Changing a nanobody against a histidine-containing phosphotransfer protein

The target is a histidine-containing phosphotransfer protein from Mesangiospermae.

Target sequence: MEVGQMQRRLVDYTKSLFMEGFLDAQFLQLQQLQDESNPDFVVEVVSLFFDDSEKLLNDLTMALDQPNVDFKKVDAHVHQLKGSSSSIGAQRVKNACIAFRSFCEEQNIDATLRCLQQVKQEYYLVKNKLETMLRLEQQIVAAGGSIPMIELGF

Starting nanobody, numbered sequentially rather than by an antibody scheme: QVQLQESGGGLVQAGGSLRLSCAASGRTFSILAMAWFRQTPGKEREFVAAINWKSGKTLYADSVKGRLTISRGNAKNTVSLQMNVLKPDDTAVYYCAALAGVEGGLFRYWGQGTQVTVSS

The two are predicted to dock like this:
């Protein structure tokens, strides 16, 4: 596949992630800070987000599996996940965390368990999409091409 | 976990210059990027400039290109904003922001802000 075709595929894919609300402008700023002297910047940031998020989801699952749920502990974990999602621009995960925190305040265990499943679904969905985007970038770099600048204007 | 402290704001006549500084402090963190935002009353915070901490790559809002310069400061974990040829439209509270890896996640931290006022 030609480099130009790979670049067009990446641009189209990335635009769809913004249009569908998986990513917001915070993520675009991260992409715009990456250059040839630090070509792994976005990968580094995304990797920290993945590692942190999966640890927090594990901790949430364990905390909610207790006979007496400590909603302060659950809320603290959700707050951290909301913060990480906001920082990377993972808009859908952030929004799911907002709802989750509301039910933690109400101490509604059934709603909280449903929110955990929703947050997991949104997280793994955006993780898959980000991994796909990063693989497309790697293909371009391996072919000697540069990663195109993304503009959200049509 | 991370605290940001801005300094260097003040009153200046149009065409003048100011240099803002921001220092990050706290326990166990690594900076990935730092940025400046600004806000006027009744409006949302507006992006001004950012710097990739490792590479030094900079990014600027169109409204400030050529007039404002973001750079790493002389002190550890410090960022500066050199502001030249200031206009009344640059009047705002300027906020420092940091994207940092900390124990427990990836976070964006904000300073308390420093007022810049440009008189005509």
């Amino acid at each position: 596949m030609e480099v130009g075709q790979m670049q067009r595929r990446l641009v189209d894919y990335t635009k769809s992630l913004f249009m569908e609300g998986f990513l917001d402008a915070q993520f675009l700023q991260l992409q715009q800070l990456q250059d040839e002297s630090n070509p792994d910047f976005v990968v580094e940031v995304v990797s920290l987000f993945f590692d942190d998020s999966e640890k927090l989801l594990n901790d949430l699952t364990m905390a909610l599996d207790q006979p007496n749920v400590d909603f302060k502990k659950v809320d603290a974990h959700v707050h951290q996940l909301k913060g990480s999602s906001s920082s990377i621009g993972a808009q859908r995960v952030k929004n799911a965390c907002i709802a989750f925190r509301s039910f933690c305040e109400e101490q509604n265990i059934d709603a909280t368990l449903r929110c955990l499943q929703q947050v997991k679904q949104e997280y793994y969905l955006v993780k898959n999409k980000l991994e796909t985007m990063l693989r497309l970038e790697q293909q371009i770099v391996a072919a000697g091409g540069s990663i195109p600048m993304i503009e959200l204007g049509f | 976990q991370v605290q940001l402290q801005e300094s260097g704001g003040g009153l200046v006549q149009a065409g003048g210059s100011l240099r803002l500084s921001c220092a990050a402090s706290g326990r166990t963190f690594s900076i990935l990027a730092m940025a400046w935002f600004r806000q006027t009353p009744g409006k949302e915070r507006e992006f001004v400039a950012a710097i990739n901490w490792k590479s030094g790559k900079t990014l600027y809002a169109d409204s400030v290109k050529g007039r404002l310069t973001i750079s790493r400061g002389n002190a550890k974990n410090t960022v500066s904003l050199q502001m030249n040829v200031l206009k009344p439209d640059d009047t705002a509270v300027y906020y420092c922001a940091a994207l940092a890896g900390v124990e427990g996640g990836l976070f964006r931290y904000w300073g308390q802000g420093t007022q810049v006022t440009v008189s005509s």

Every structure and outcome here is a computed view of the interface, and none is a laboratory measurement.

Would changing Leu106 to Phe and Arg108 to Leu, both in CDR3, make the binder better?

Result: Probably not; it looks worse, so the starting design stays. Phe106 trades contact with target Ser87 for Val45, Leu48 and Phe49. Leu108 cannot make the arginine's hydrogen bond to target Gln26, a loss that may outweigh the added packing.

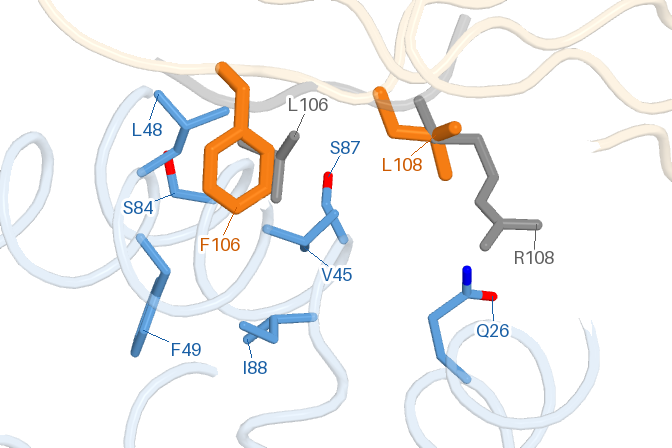
Leu106 to Phe and Arg108 to Leu near target Gln26, Val45, Leu48 and Ser87, with old side chains gray, new ones orange and target residues blue. Throughout, dashed lines are the polar contacts of just the one model drawn; the text follows the consensus of the predictions, so the two can differ.

Is a mutant with Lys57 to Trp and Leu59 to Glu, in CDR2, predicted to lose affinity?

Result: Yes, the predicted loss is large. Trp57 still lies against target Leu33 and Asp35, but the lysine's hydrogen bonds to the backbone of Gln32 and Gln34 disappear. Glu59 brings a charge against the nonpolar target Leu33, which may add to the cost.

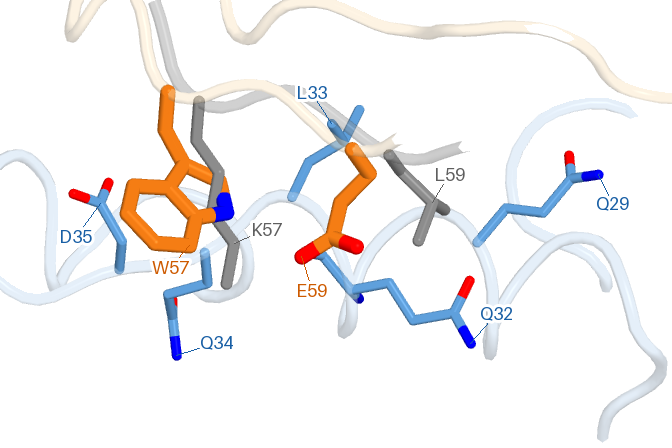
Lys57 to Trp and Leu59 to Glu beside target Gln32, Leu33, Gln34 and Asp35.

If the starting design acquires Leu32 to Tyr in CDR1 and Gly105 to Arg in CDR3, which way would binding move?

Result: Upward, by prediction, and this becomes the best design so far. Both old residues only graze the target. Tyr32 now rests on target Val45 and Leu48, while Arg105 forms a salt bridge with Asp52 and a hydrogen bond to Gln80. The longer side chains seem to fill unused space, despite the like charge of target Lys55 near Arg105.

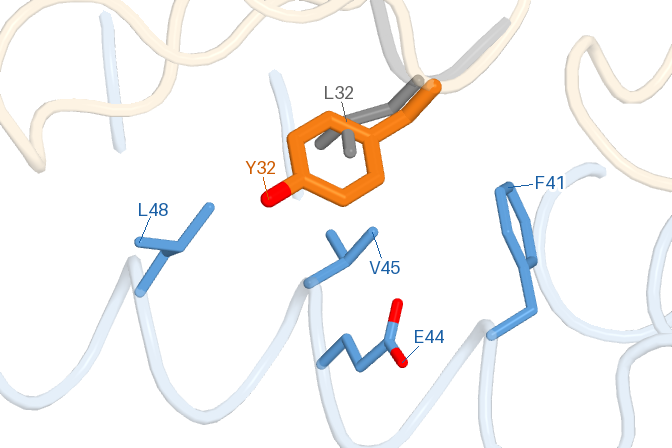
Leu32 to Tyr beside target Phe41, Glu44, Val45 and Leu48.

Would Gly104 to Asp and Phe107 to Met, in CDR3, improve the binder?

Result: Probably not; it looks unchanged, and neither change is kept. Asp104 makes a salt bridge with target Lys55 that glycine cannot, and residue 107 shifts from target Gln80 to Gly83. An exposed salt bridge often earns little because water competes for both charges, which may apply here.

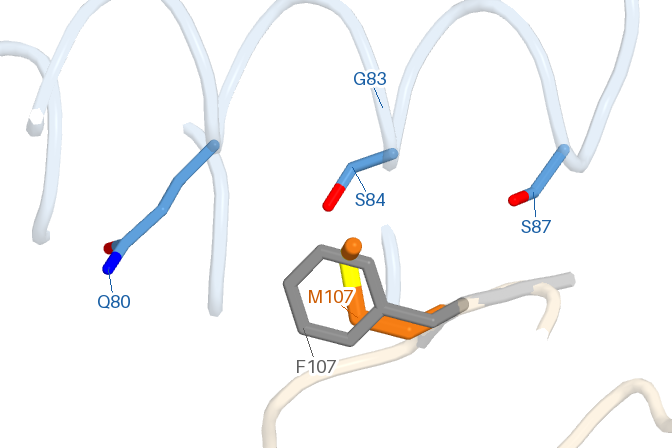
Phe107 to Met near target Gln80, Gly83, Ser84 and Ser87.

Do Asn52 to Met and Lys57 to Tyr, in CDR2, cost predicted affinity?

Result: Yes, a great deal, and the mutant cannot be placed reliably on the target. In the best design so far, Asn52 hydrogen bonds to target Asn38 and the backbone of Leu33, and Lys57 to the backbone of Gln32. Disturbing this polar network is a plausible cause.

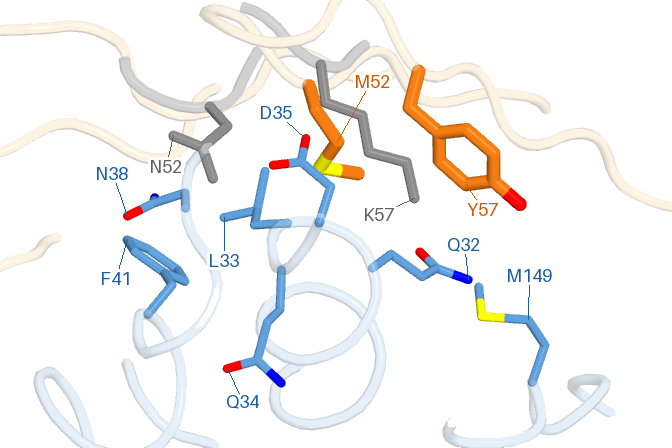
Asn52 to Met and Lys57 to Tyr with target Gln32, Leu33, Asp35, Asn38 and Phe41.

Suppose the best design so far takes Lys57 to Val in CDR2 and Leu99 to Tyr in CDR3. Where would binding go?

Result: Sharply downward in the prediction, with no dependable binding geometry. Valine lacks the lysine's reach and its hydrogen-bonding amine, and tyrosine may be too bulky where Leu99 meets target Val45. Either could be responsible.

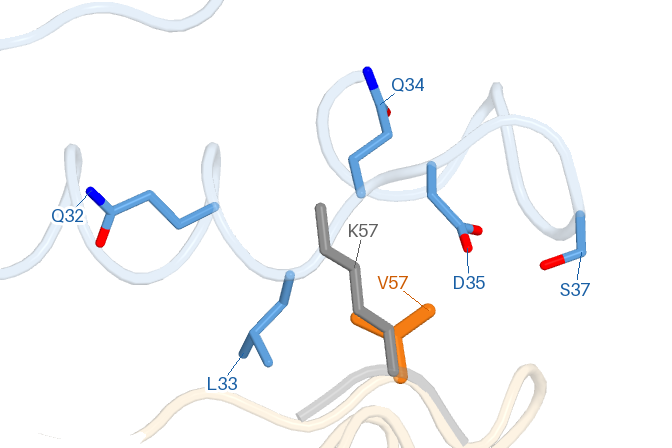
Lys57 to Val with target Gln32, Leu33, Gln34 and Asp35.

Would the binder be better with Leu106 to Lys and Phe107 to Ile in CDR3?

Result: Probably not; it looks far worse, and its position on the target is uncertain. Leu106 had been lying against target Val45 and Leu48, a greasy surface that probably suits a charged lysine poorly. The effect of replacing Phe107 beside target Gln80 cannot be separated out.

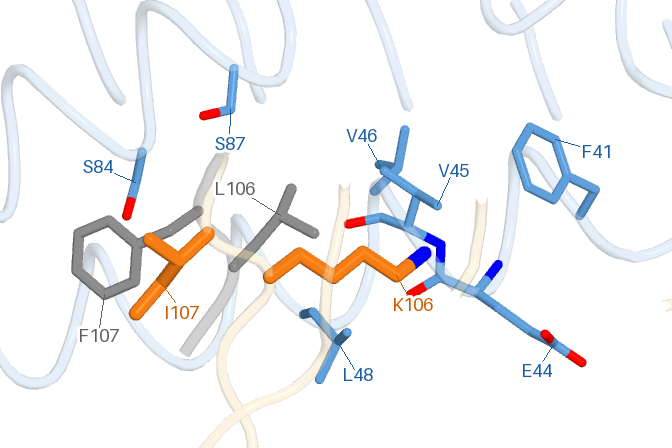
Leu106 to Lys and Phe107 to Ile, laid onto the earlier design's pose, near target Val45, Leu48 and Ser84.

Is a mutant with Tyr32 to Arg in CDR1 and Leu106 to Trp in CDR3 expected to lose affinity?

Result: Yes, a large loss is expected, and no trustworthy complex emerges. Both original residues cover target Val45 and Leu48. Adding a charge and a much larger ring plausibly spoils their shared fit.

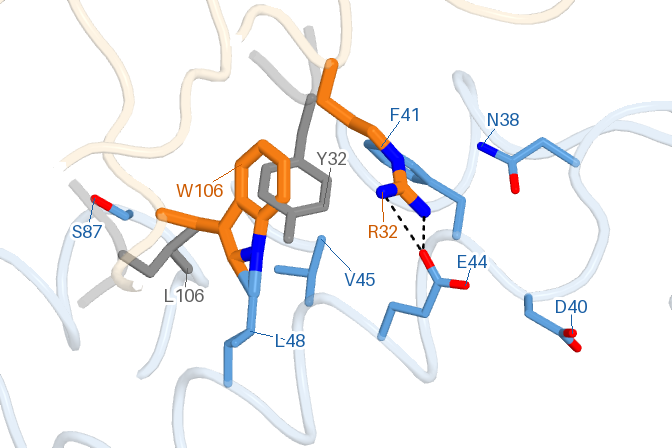
Tyr32 to Arg and Leu106 to Trp with target Phe41, Glu44, Val45 and Leu48.

With Gly101 to Ala and Arg108 to Tyr in CDR3, in which direction would binding move?

Result: Predicted binding rises, and both changes are carried forward. Tyr108 keeps the hydrogen bond to target Gln26 and its own backbone bond to Ser87, and now packs against both. Ala101 just brushes target Leu48, where glycine had no steady contact. The added packing may explain the gain, although Leu99 leaves target Val45 and Leu106 loses its backbone bond to target Ser84.

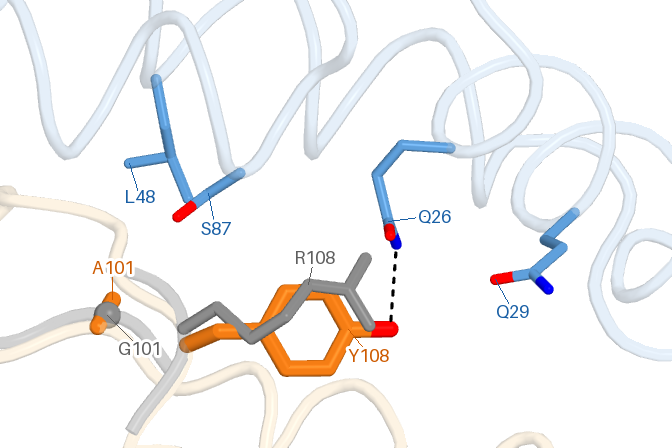
Gly101 to Ala and Arg108 to Tyr near target Gln26, Gln29, Leu48 and Ser87.

Would Leu59 to Tyr in CDR2 and Leu106 to Phe in CDR3 make a better binder?

Result: Probably not; it looks much worse. Tyr59 touches the same target residues as leucine, Gln29 and Gln32, while Phe106 extends from target Val45 to Leu48, Phe49 and Ile88. The contacts do not explain the drop, though both mutants carrying Phe106 have fared poorly.

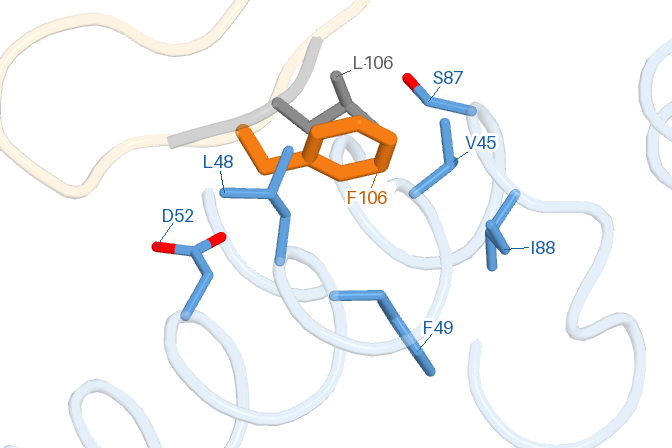
Leu106 to Phe among target Val45, Leu48, Phe49 and Ile88.

Does predicted affinity fall with Leu59 to Gln in CDR2 and Arg105 to Tyr in CDR3?

Result: Yes, it falls steeply. Tyr105 lies against target Asp52 and Lys55 but gives up the salt bridge to Asp52 and the hydrogen bond to Gln80, a likely cost. Gln59 shifts from target Gln29 toward Leu33, and Phe107 comes away from target Gln80 and Ser84.

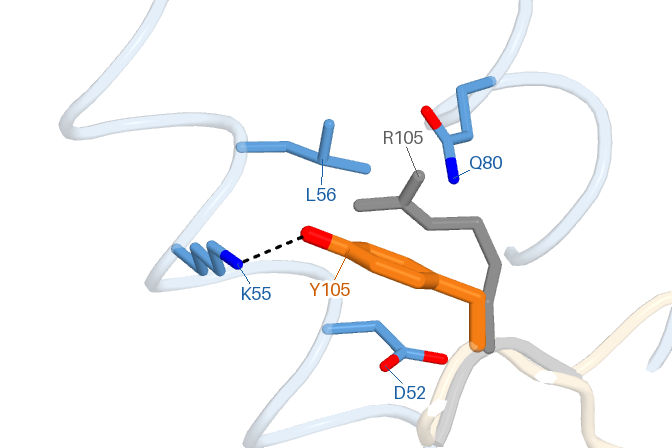
Arg105 to Tyr beside target Asp52, Lys55, Leu56 and Gln80.

If the best design so far acquires Leu59 to Pro in CDR2 and Phe107 to Glu in CDR3, where would binding move?

Result: Probably nowhere; the prediction stays about flat, and the changes are dropped. Pro59 exchanges target Gln29 for Leu33, and Glu107 keeps target Gly83 and Ser84 while losing Gln80. Other contacts come and go. Position 107 apparently does not need an aromatic ring.

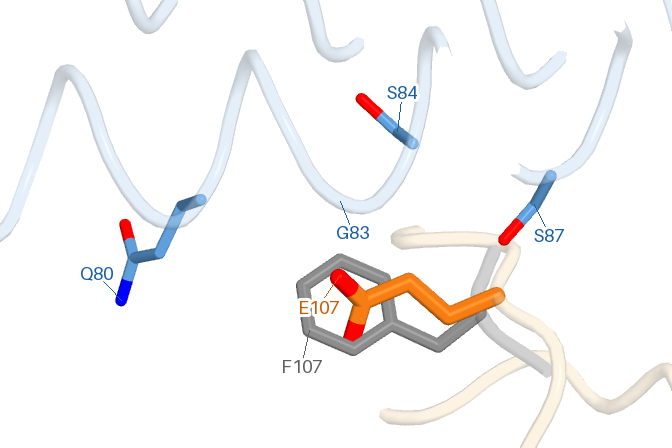
Phe107 to Glu near target Gln80, Gly83, Ser84 and Ser87.

Would Ala33 to Thr in CDR1 and Phe107 to Leu in CDR3 improve the binder?

Result: Probably, yes, and this is now the best design so far. The binder's Thr33 settles against target Leu33 and Phe41, which alanine hardly reaches. Leu107 holds target Gly83 and Ser84 without Gln80. A snugger fit may offset the lost hydrogen bond from Asn52 to target Asn38, but neither change can be credited alone.

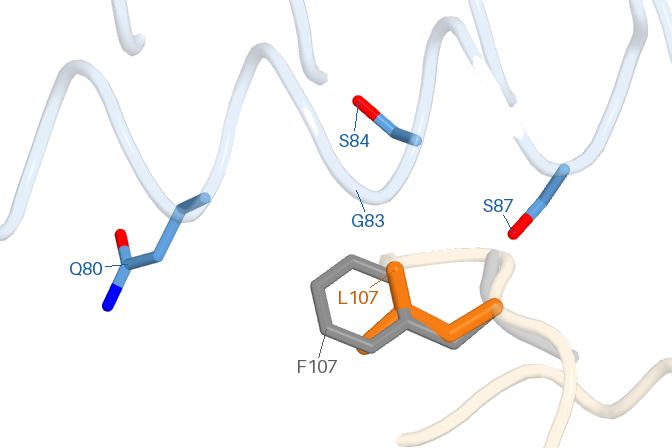
Phe107 to Leu near target Gln80, Gly83, Ser84 and Ser87.

Is affinity predicted to suffer with Ala101 to Met and Arg105 to Gln in CDR3?

Result: Yes, heavily. Met101 makes fuller contact with target Leu48. Gln105 hydrogen bonds to target Asp52, but the salt bridge and the bond to Gln80 are gone. This suggests that a neutral polar group is a poor substitute for the positive charge.

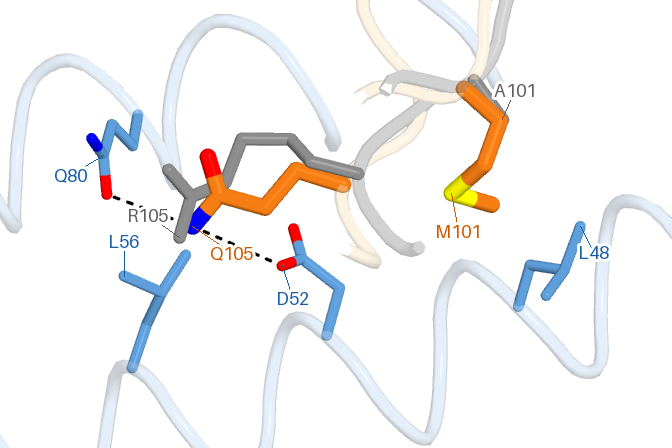
Ala101 to Met and Arg105 to Gln with target Leu48, Asp52 and Gln80.

Given Leu59 to Asp in CDR2 and Leu106 to Ser in CDR3, which way would binding go?

Result: Far downward, according to the prediction. Asp59 loses target Gln29, and Ser106 loses target Val45 while regaining the backbone bond to Ser84. Two small polar residues probably bury less nonpolar surface than the leucines do.

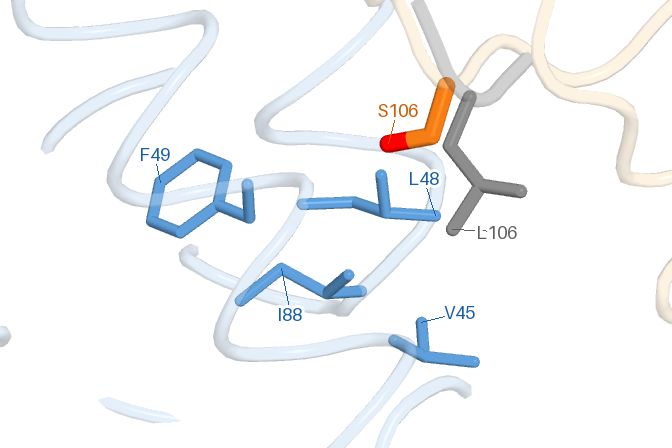
Leu106 to Ser among target Val45, Leu48, Phe49 and Ile88.

Would Lys54 to Thr in CDR2 and Arg105 to Gly in CDR3 make the binder better?

Result: Probably not; it looks worse. Residue 54 only skims target Asn38 in either form. Gly105 surrenders the arginine's bonds to target Asp52 and Gln80, the likelier cause, and Tyr108 also loses its hydrogen bond to target Gln26.

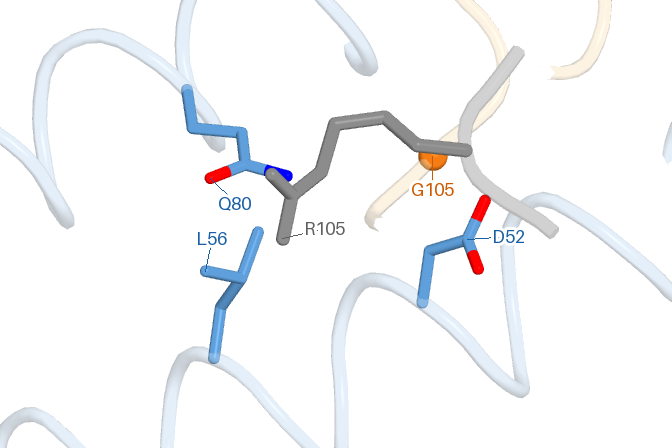
Arg105 to Gly beside target Asp52, Leu56 and Gln80.

Does a mutant with Tyr32 to Asn in CDR1 and Leu59 to Asn in CDR2 lose modelled affinity?

Result: Yes, by a wide margin, and its placement becomes unreliable. Tyr32 had been covering target Phe41 and Leu48, and Leu59 target Gln29 and Gln32. Short, polar asparagines presumably cannot replace that packing.

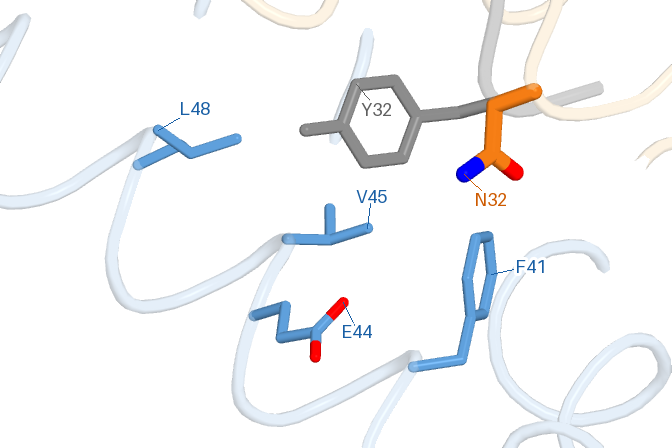
Tyr32 to Asn with target Phe41, Glu44, Val45 and Leu48.

The best design overall carries Leu32 to Tyr, Ala33 to Thr, Gly101 to Ala, Gly105 to Arg, Phe107 to Leu and Arg108 to Tyr. It is predicted to be far better than the start, with a confidently modelled interface.

Final sequence: QVQLQESGGGLVQAGGSLRLSCAASGRTFSIYTMAWFRQTPGKEREFVAAINWKSGKTLYADSVKGRLTISRGNAKNTVSLQMNVLKPDDTAVYYCAALAAVEGRLLYYWGQGTQVTVSS

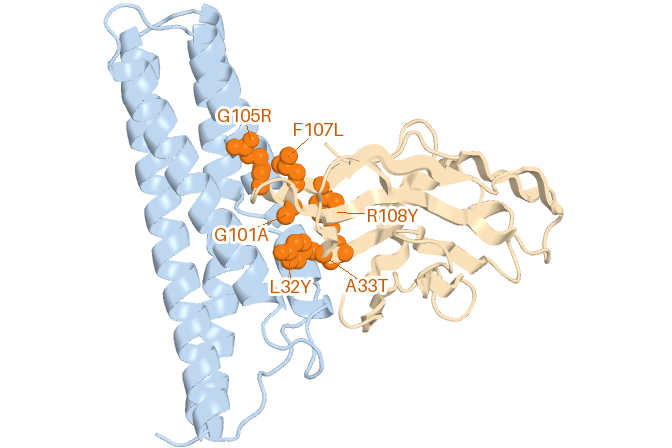
The whole final complex, with the target pale blue, the binder pale orange and side chains that differ from the start as orange spheres.

What, then, does this target want? Every mutant carries two changes, so preferences at single positions are inferences. The predictions favor covering the target's nonpolar Leu33, Phe41, Val45 and Leu48 with well-sized binder side chains: tyrosine at 32, threonine at 33 and leucine at 106. Around that patch they favor arginine at 105, paired with target Asp52 and Gln80, and tyrosine at 108, packing and hydrogen bonding at target Gln26 and Ser87. They also favor keeping the binder's Asn52, Lys57 and Leu59 around target Gln32 and Leu33. The binder's Phe47 and Ala50 make contact nearby but go untested.

Binder position 107 looks more tolerant, with leucine in the best design and methionine and glutamate in mutants that hold level. The predictions argue against removing the charge at 105, replacing Lys57, putting arginine or asparagine at 32, or making 106 aromatic, charged or small and polar. At 59, only proline appears in a mutant without a predicted loss. Extra contacts alone are a poor guide, since several mutants gain them and still look no better.